# Reshaping a minibinder against an SCP2 domain-containing protein

The binder covered a mostly helical patch on an SCP2 domain-containing protein, where nonpolar side chains lay between a positively charged arginine and lysine.

Target sequence: MGSSSFRSPQEFREVIDQIFGLMDGDEMGPQLRDADVPQRFEFEDLDLVVNVRAARPDEDGRYIVWEWTDDVDWEPKVRMEMSSETANKYFQGKENIAMAIARRRIKTGGDIKAALALIPVVKPVYARYVDLVEREYPHLKV

Starting minibinder: MSEEKFDRLADLAAEYVAEKIAKAESNEEIERLFTALDEAYTYLEDNPDDDNVTYEEVEPIIN

Structure prediction before any mutation:
């Protein structure tokens, strides 16, 4: 098991929930909902799985929905598996996603092109992640 | 080669592959591109003392 800069799996969830919360806003949410690319992320070093999808029409006020479970009744279009450290570096601009995939730091399955096409849509997240780390989680700075 | 040069060449290869993936029409082509990027990285790793390596020697591995 590789080391993690996160103090616990709970801290990782806390940080990632804030990131998904930003994506579930008026700036990025409409494009993410319209793209409708259900994704499953597995963070092997923390034994965590999160599944994210577009909000359904009856889920008022939401653009995306995410659940920390390995048990959903739907099939993701894209699956990604990585360490929490790889995720942390990626959000701080210290990890190129194409290289990470090529070098197997991120294992992928399904429609990876659809997932990569969303990276420009969520661009505002990167600056917000760096700000969050500097203010609230300085031990995560890379 | 220096660590800075290694990183620069690897970054150029990754950017080139990302551009080709954006235009790819099949999952098979995308998998080939990731395999090729891995091979390009390995080429750089296998030639650590060669100060004459340039991107012109890396790009054909991807194409």

The binder was 63 residues long, and every higher residue number below belongs to the target. The binder's second helix laid Phe34, Leu37 and Tyr41 across target Ala98, Met99, Ile101 and Ala102, while Asp38 and Glu45 paired with target Arg103. Its first helix reached target Met99, Lys113 and Leu116.

All complexes were modeled, so every binding outcome is a prediction rather than a measurement. Each round made swaps in the current lead, the best design so far, and was judged against it.

## Round 1: Glu15Arg + Ile21Tyr + Asp38Gln

In the first helix, Glu15 had no steady partner and Ile21 rested on target Leu116. Asp38 touched Ala102 and formed a salt bridge with Arg103.

Computed binding went down sharply, and the variant could not be placed reliably. Removing acids and adding arginine near a positive surface may have hurt, as may the bulky tyrosine.

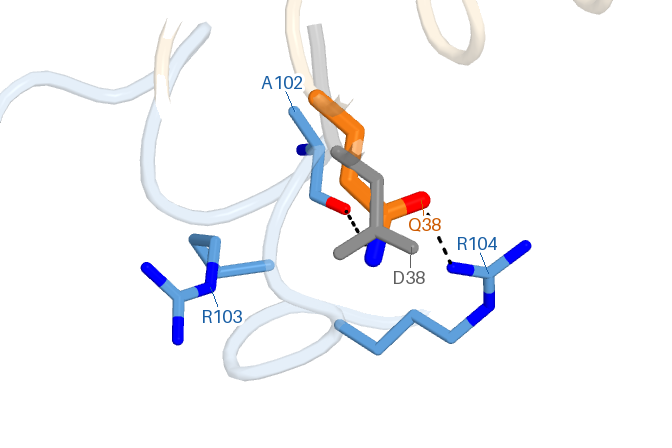
Asp38Gln beside target Ala102, Arg103 and Arg104, with the old side chain gray, the new one orange and target residues blue. Dashes in these pictures mark polar contacts in a single prediction; the discussion ignores those that don't recur across predictions.

## Round 2: Ile21Tyr + Lys23Asp + Tyr41Trp

Ile21 lay against target Leu116, nearby Lys23 grazed Lys113, and Tyr41 covered Met99 and Arg103.

Predicted binding was greatly reduced, with no dependable model of the complex. The larger aromatic side chains may have crowded the interface.

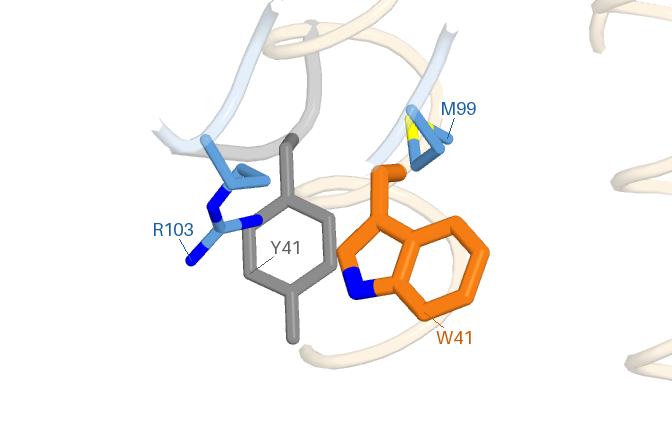
Tyr41Trp with target Met99 and Arg103.

## Round 3: Glu15Asp + Phe34His + Tyr41Phe

Glu15 lacked a lasting contact, whereas Phe34 sat on target Ala98, Ile101 and Ala102, and Tyr41 on Met99 and Arg103.

A large fall in computed binding followed, leaving the binder's position uncertain. Polar histidine may have suited the nonpolar patch poorly, although losing the tyrosine hydroxyl could also have mattered.

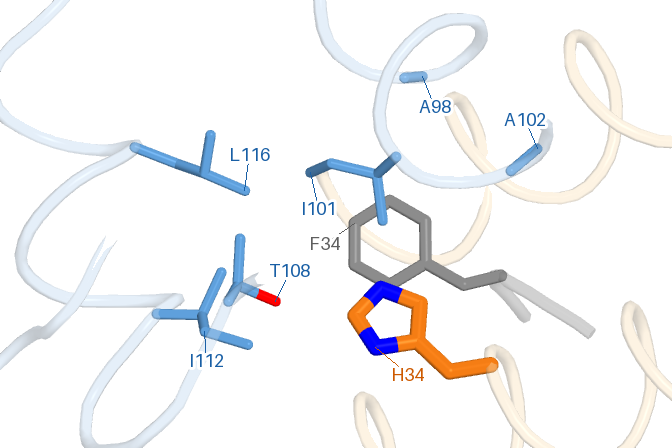
Phe34His among target residues including Ala98, Ile101 and Ala102.

## Round 4: Ala10Arg + Ala22Glu + Asp38Glu + Tyr41Glu

In the first helix, Ala10 brushed target Met99 and Ala22 made a backbone hydrogen bond to Lys113. Asp38 and Tyr41 both engaged Arg103.

Predicted binding dropped steeply, and no trustworthy pose emerged. Burying charge is costly, so new charges around the nonpolar patch were a possible cause.

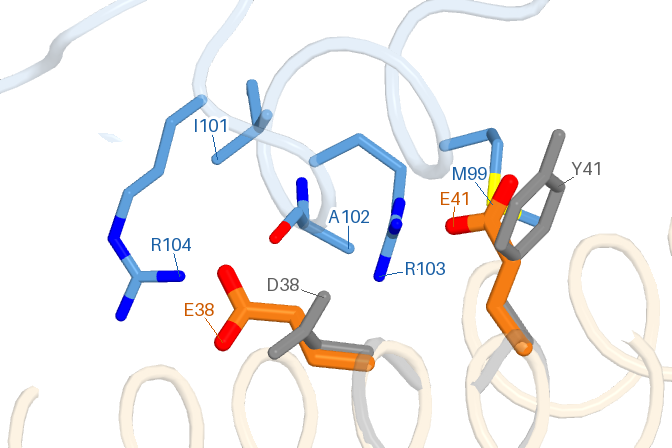
Asp38Glu + Tyr41Glu near target Met99, Ala102 and Arg103, with the variant laid onto the earlier design's pose.

## Round 5: Ala14His + Leu37Ile + Asp38Tyr + Tyr41Glu

Ala14, in the first helix, shared target Met99 with Leu37 and Tyr41. Leu37 also met Ala98 and Ala102, and Asp38 paired with Arg103.

Computed binding went far down. No reliable complex showed why, but reshaping so much of the surface around Met99 plausibly spoiled the fit.

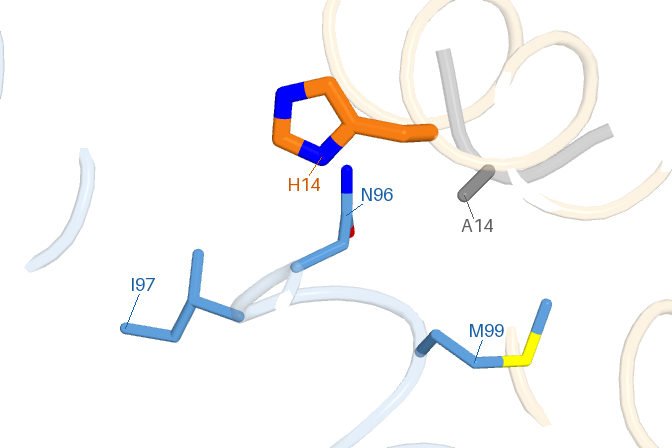
Ala14His near target Asn96, Ile97 and Met99, with the variant superimposed on the earlier design's pose.

## Round 6: Pro48Val

Pro48 sat in the loop after the second helix, without a steady target contact.

Predicted binding was improved, and this variant became the current lead. Valine made no lasting contact either, so the interface did not explain the gain. Releasing proline's backbone constraint may have let the loop settle differently.

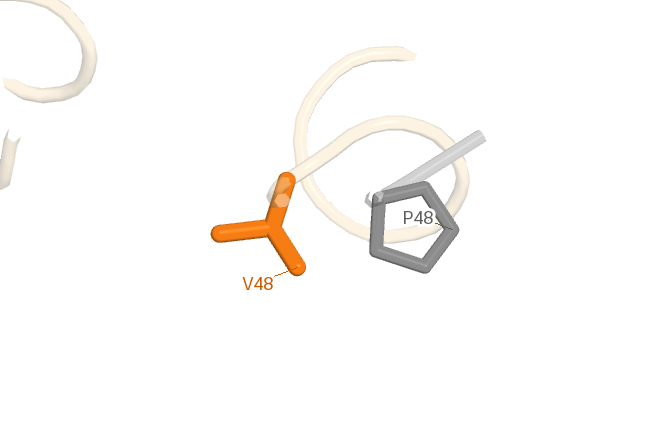
Pro48Val, with no target residue close enough to draw.

## Round 7: Leu12Glu + Glu19Lys + Val48Pro + Val53Ile

Leu12 and Glu19 in the first helix, like the loop residues Val48 and Val53, had no regular target partner.

Predicted binding was essentially unchanged, so the current lead kept Val48. None of the replacements engaged the target. Proline returned without an evident cost, suggesting that the other swaps compensated or that valine's advantage depended on context.

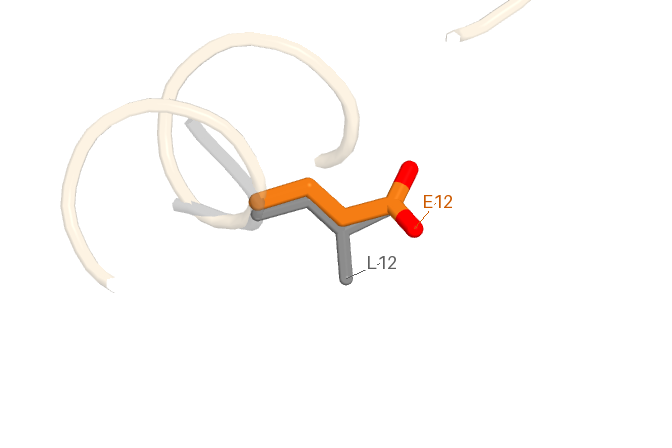
Leu12Glu, with no target residue within drawing range.

## Round 8: Ile30Thr + Leu37Phe + Asp38Asn

Along the second helix, Ile30 leaned on target Lys113, Leu37 on Ala98, Met99 and Ala102, and Asp38 bridged to Arg103.

Computed binding fell heavily, and the pose was unresolved. Asparagine kept aspartate's size but not its charge, while phenylalanine may have been too large for leucine's place.

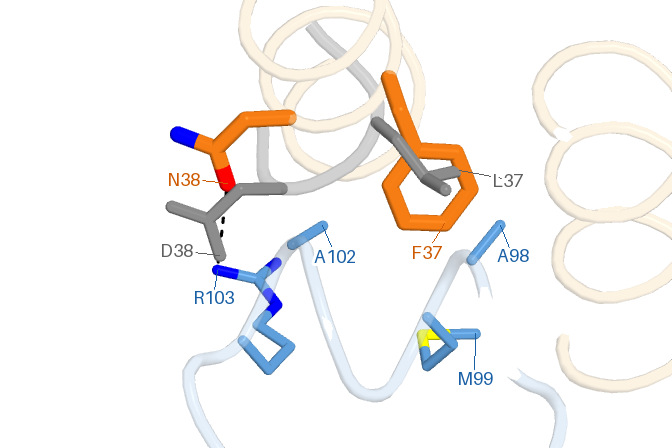
Leu37Phe + Asp38Asn with target Ala98, Met99, Ala102 and Arg103.

## Round 9: Glu15Asp + Ala22Leu + Ala24Ser

Glu15 had no stable partner. Ala22, near the end of the first helix, and Ala24, in the following loop, made backbone hydrogen bonds to target Lys113.

Computed binding went up, and all three swaps were carried forward. Asp15 hydrogen-bonded to Asn96 in a target loop, Leu22 nestled against Leu116 and Ala117, and the backbone bonds to Lys113 survived. The shorter acid probably met the asparagine amide more readily, and leucine covered nonpolar surface beyond alanine's reach. Either could have contributed.

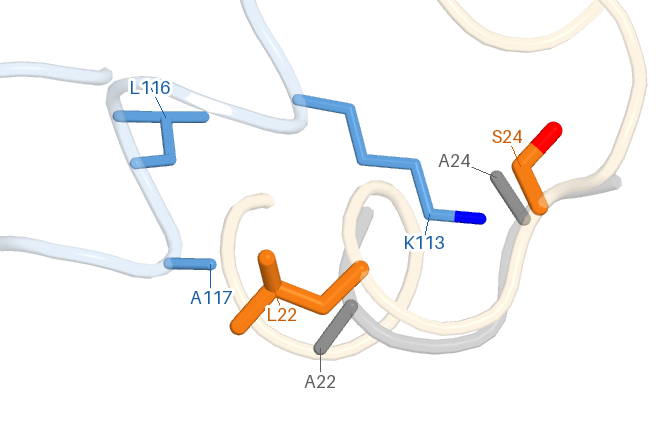
Ala22Leu + Ala24Ser beside target Lys113, Leu116 and Ala117.

## Round 10: Ala14Ile + Asp15Val + Leu37Pro + Glu45Asn

Ala14 touched target Asn96 and Met99, Asp15 bonded to Asn96, Leu37 occupied the nonpolar patch, and Glu45 paired with Arg103.

Predicted binding was severely reduced, with no credible placement. Proline lacks the backbone hydrogen a helix needs and may have distorted the second helix. Valine also could not supply aspartate's side-chain hydrogen bond, nor asparagine the lost charge.

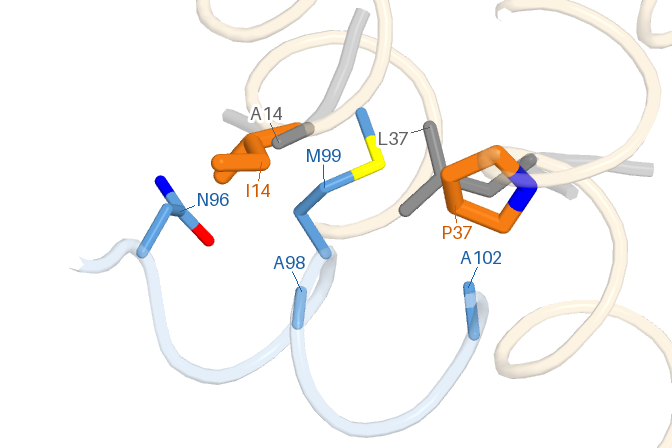
Ala14Ile + Leu37Pro near target Asn96, Ala98, Met99 and Ala102, with the variant overlaid on the earlier design's pose.

## Round 11: Ala14Gly + Ala18Thr + Glu39Asp + Tyr43Phe

Ala14 rested on target Asn96 and Met99, and Ala18, a helical turn along, skimmed Ala98. Glu39 and Tyr43 in the second helix had no steady contacts.

The set improved predicted binding and gave the new current lead. Gly14 only brushed Asn96 and Ala98, and Thr18 grazed Ala98 and Leu116, while Asp39 and Phe43 stayed unengaged. Elsewhere, binder Asp11 gained backbone and side-chain hydrogen bonding with Asn96, although Asp38 left Ala102 and Thr42 lost its bond to Arg103. Glycine may have let the first helix approach Asn96, but its effect was not isolated.

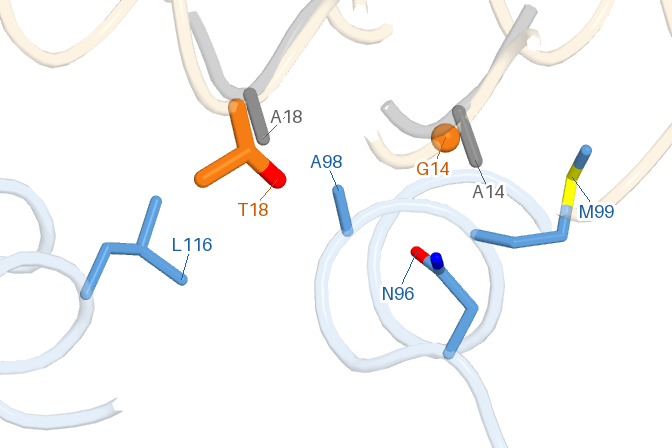
Ala14Gly + Ala18Thr with target Asn96, Ala98, Met99 and Leu116.

## Round 12: Ala13Gly

Ala13, in the first helix, made no persistent contact with the target.

Computed binding stayed about level, and the swap was not kept. Glycine had no target partner either, so removing this methyl group probably mattered little to the interface.

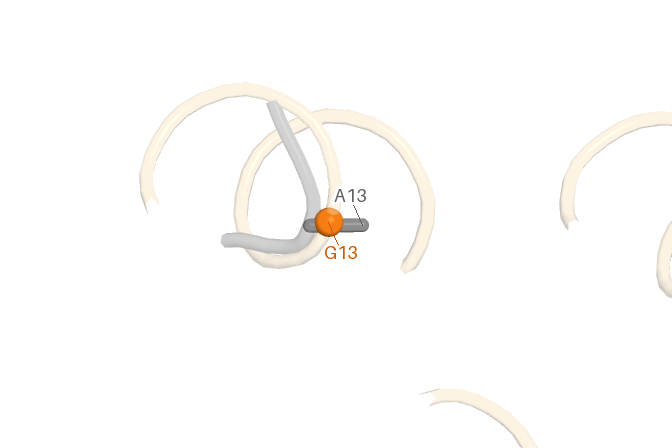
Ala13Gly, with no target residue near enough to show.

## Round 13: Asp15Thr + Phe34Glu + Leu37Tyr + Asp38Ser

Asp15 bonded to target Asn96 and Asp38 to Arg103, while Phe34 and Leu37 covered the patch around Ala98 and Ala102.

Predicted binding was much reduced, and modeling found no convincing arrangement. The likely burden was placing polar groups on nonpolar surface while also removing acids that had target partners.

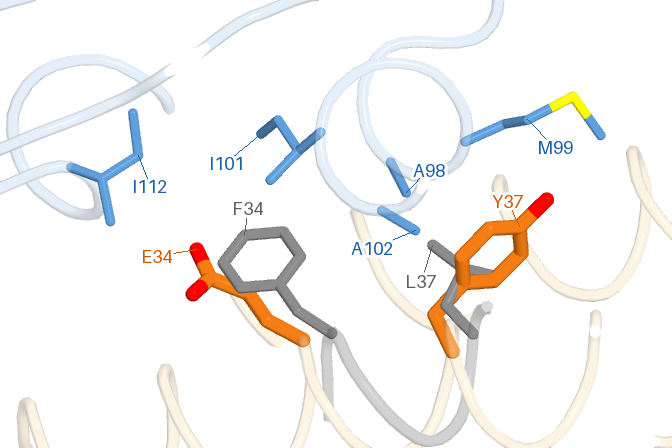
Phe34Glu + Leu37Tyr with target Ala98, Met99, Ile101, Ala102 and Ile112.

## Round 14: Leu22Val + Phe34Arg + Tyr41Glu

Leu22 contacted target Lys113, Leu116 and Ala117. Phe34 covered Ala98, Ile101 and Ala102, and Tyr41 lay on Met99 and Arg103.

Computed binding went down. Val22 kept the nonpolar contacts but lost the backbone bond to Lys113. Arg34 held Ile101 and hydrogen-bonded to Thr108, giving up the alanines. Glu41 retained tyrosine's partners and formed salt bridges with Arg103 and Arg105, and binder Asp38 and Thr42 also gained contacts. The added polar bonds apparently could not repay what was lost.

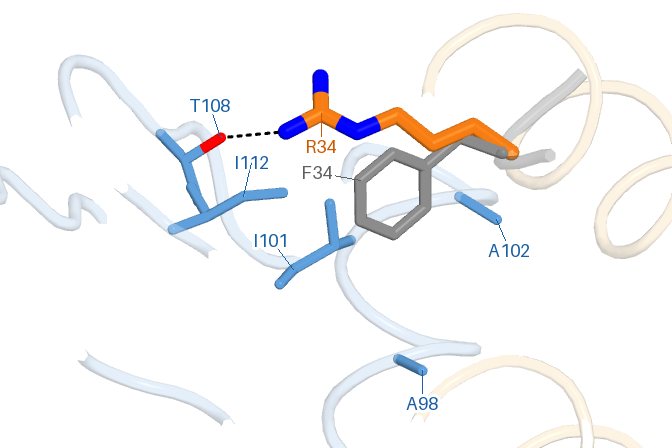
Phe34Arg among target Ala98, Ile101, Ala102, Thr108 and Ile112.

## Round 15: Gly14Val

Gly14 lay in light contact with target Asn96 and Ala98.

This single swap reduced predicted binding. Val14 pressed against Asn96 and Met99, Asp38 regained Ala102, and Thr42 bonded to Arg103 again, but Asp11 and Asp15 lost their hydrogen bonds to Asn96. The branched side chain probably acted as a wedge, holding those acids away from the target loop.

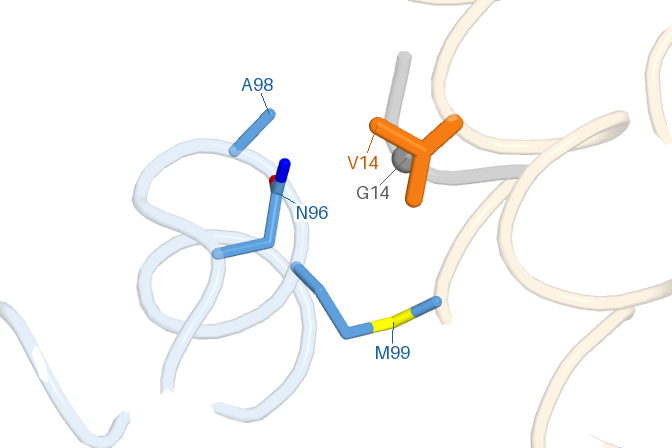
Gly14Val beside target Asn96, Ala98 and Met99.

## Round 16: Asp15Tyr + Leu22Trp + Phe34Leu

Asp15 bonded to target Asn96, Leu22 engaged Lys113, Leu116 and Ala117, and Phe34 spanned Ala98, Ile101 and Ala102.

Computed binding went down by a wide margin. Tyr15 merely grazed Asn96, Asp11 lost its bonds there, and Leu34 missed Ala102. Trp22 bonded to the Leu116 backbone and lay on Ile119 and Pro120, while both it and Ile21 let go of Lys113. The large rings may have displaced the first helix.

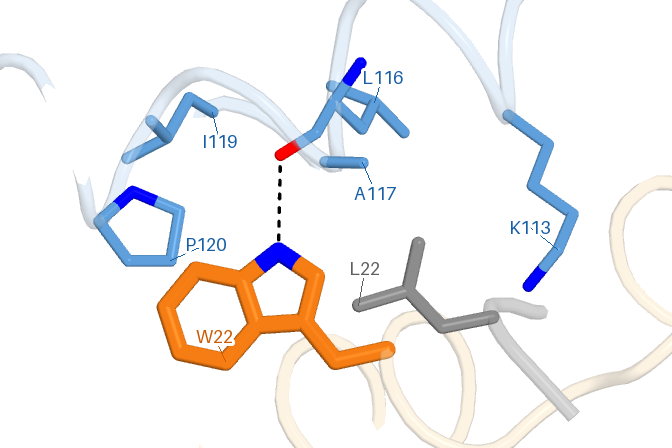
Leu22Trp with target Lys113, Leu116, Ala117, Ile119 and Pro120.

## Round 17: Asp15Gln + Ile21Gln + Asp38Gln

Asp15 hydrogen-bonded to target Asn96, Ile21 rested on Lys113 and Leu116, and Asp38 paired with Arg103.

Predicted binding was strongly reduced. Gln21 still met Leu116, but Gln15 only brushed Asn96 and Gln38 only Ala102. The bonds from Asp11 to Asn96 and from Leu22 to Lys113 vanished, though Ile30 picked up Lys113 and Phe34 reached Ile112. Longer, neutral amides seemed poor substitutes for the short acids.

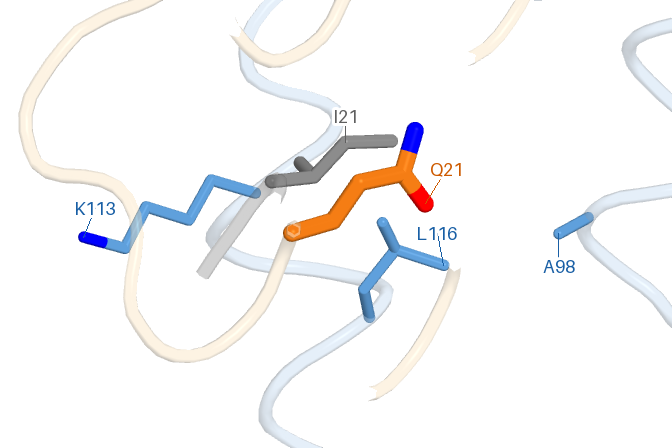
Ile21Gln near target Ala98, Lys113 and Leu116.

## The resulting design

The best design came from round 11 and carried Ala14Gly + Glu15Asp + Ala18Thr + Ala22Leu + Ala24Ser + Glu39Asp + Tyr43Phe + Pro48Val. Its predicted binding was greatly improved over the start, and its interface was modeled with confidence.

Final sequence: MSEEKFDRLADLAGDYVTEKILKSESNEEIERLFTALDDAYTFLEDNVDDDNVTYEEVEPIIN

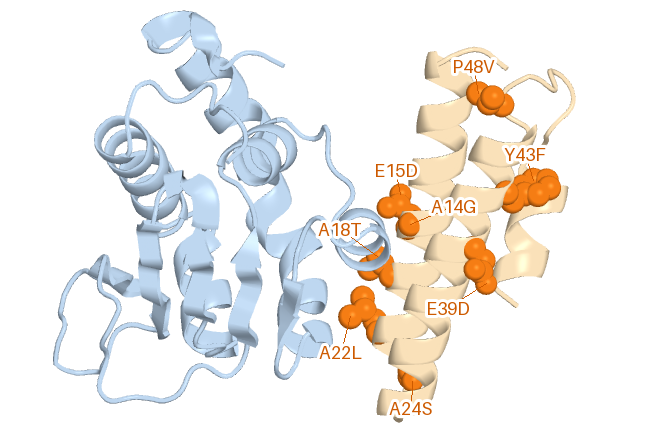
The whole final complex, with the target pale blue, the binder pale orange and side chains that differ from the start as orange spheres.

## What this target wants from a binder

The predictions favored a nonpolar center, with binder Phe34, Leu37 and Tyr41 over target Ala98, Met99, Ile101 and Ala102. Beside it, they favored medium-sized aliphatic residues, Ile21 and Leu22, around target Leu116, with backbone hydrogen bonds from positions 22 and 24 to Lys113.

At the polar edges, the preferred design used acids: Asp38 and Glu45 for target Arg103, and Asp11 and Asp15 for Asn96. Glycine at position 14 appeared to leave room for the bonds to Asn96, and did better than valine in a direct comparison.

The predictions disfavored bulk at position 14, along with combinations that replaced Ile21, Phe34, Leu37, Asp38 or Tyr41, though none of those five was changed alone. They also argued against trading established packing and hydrogen bonds for new contacts, even salt bridges.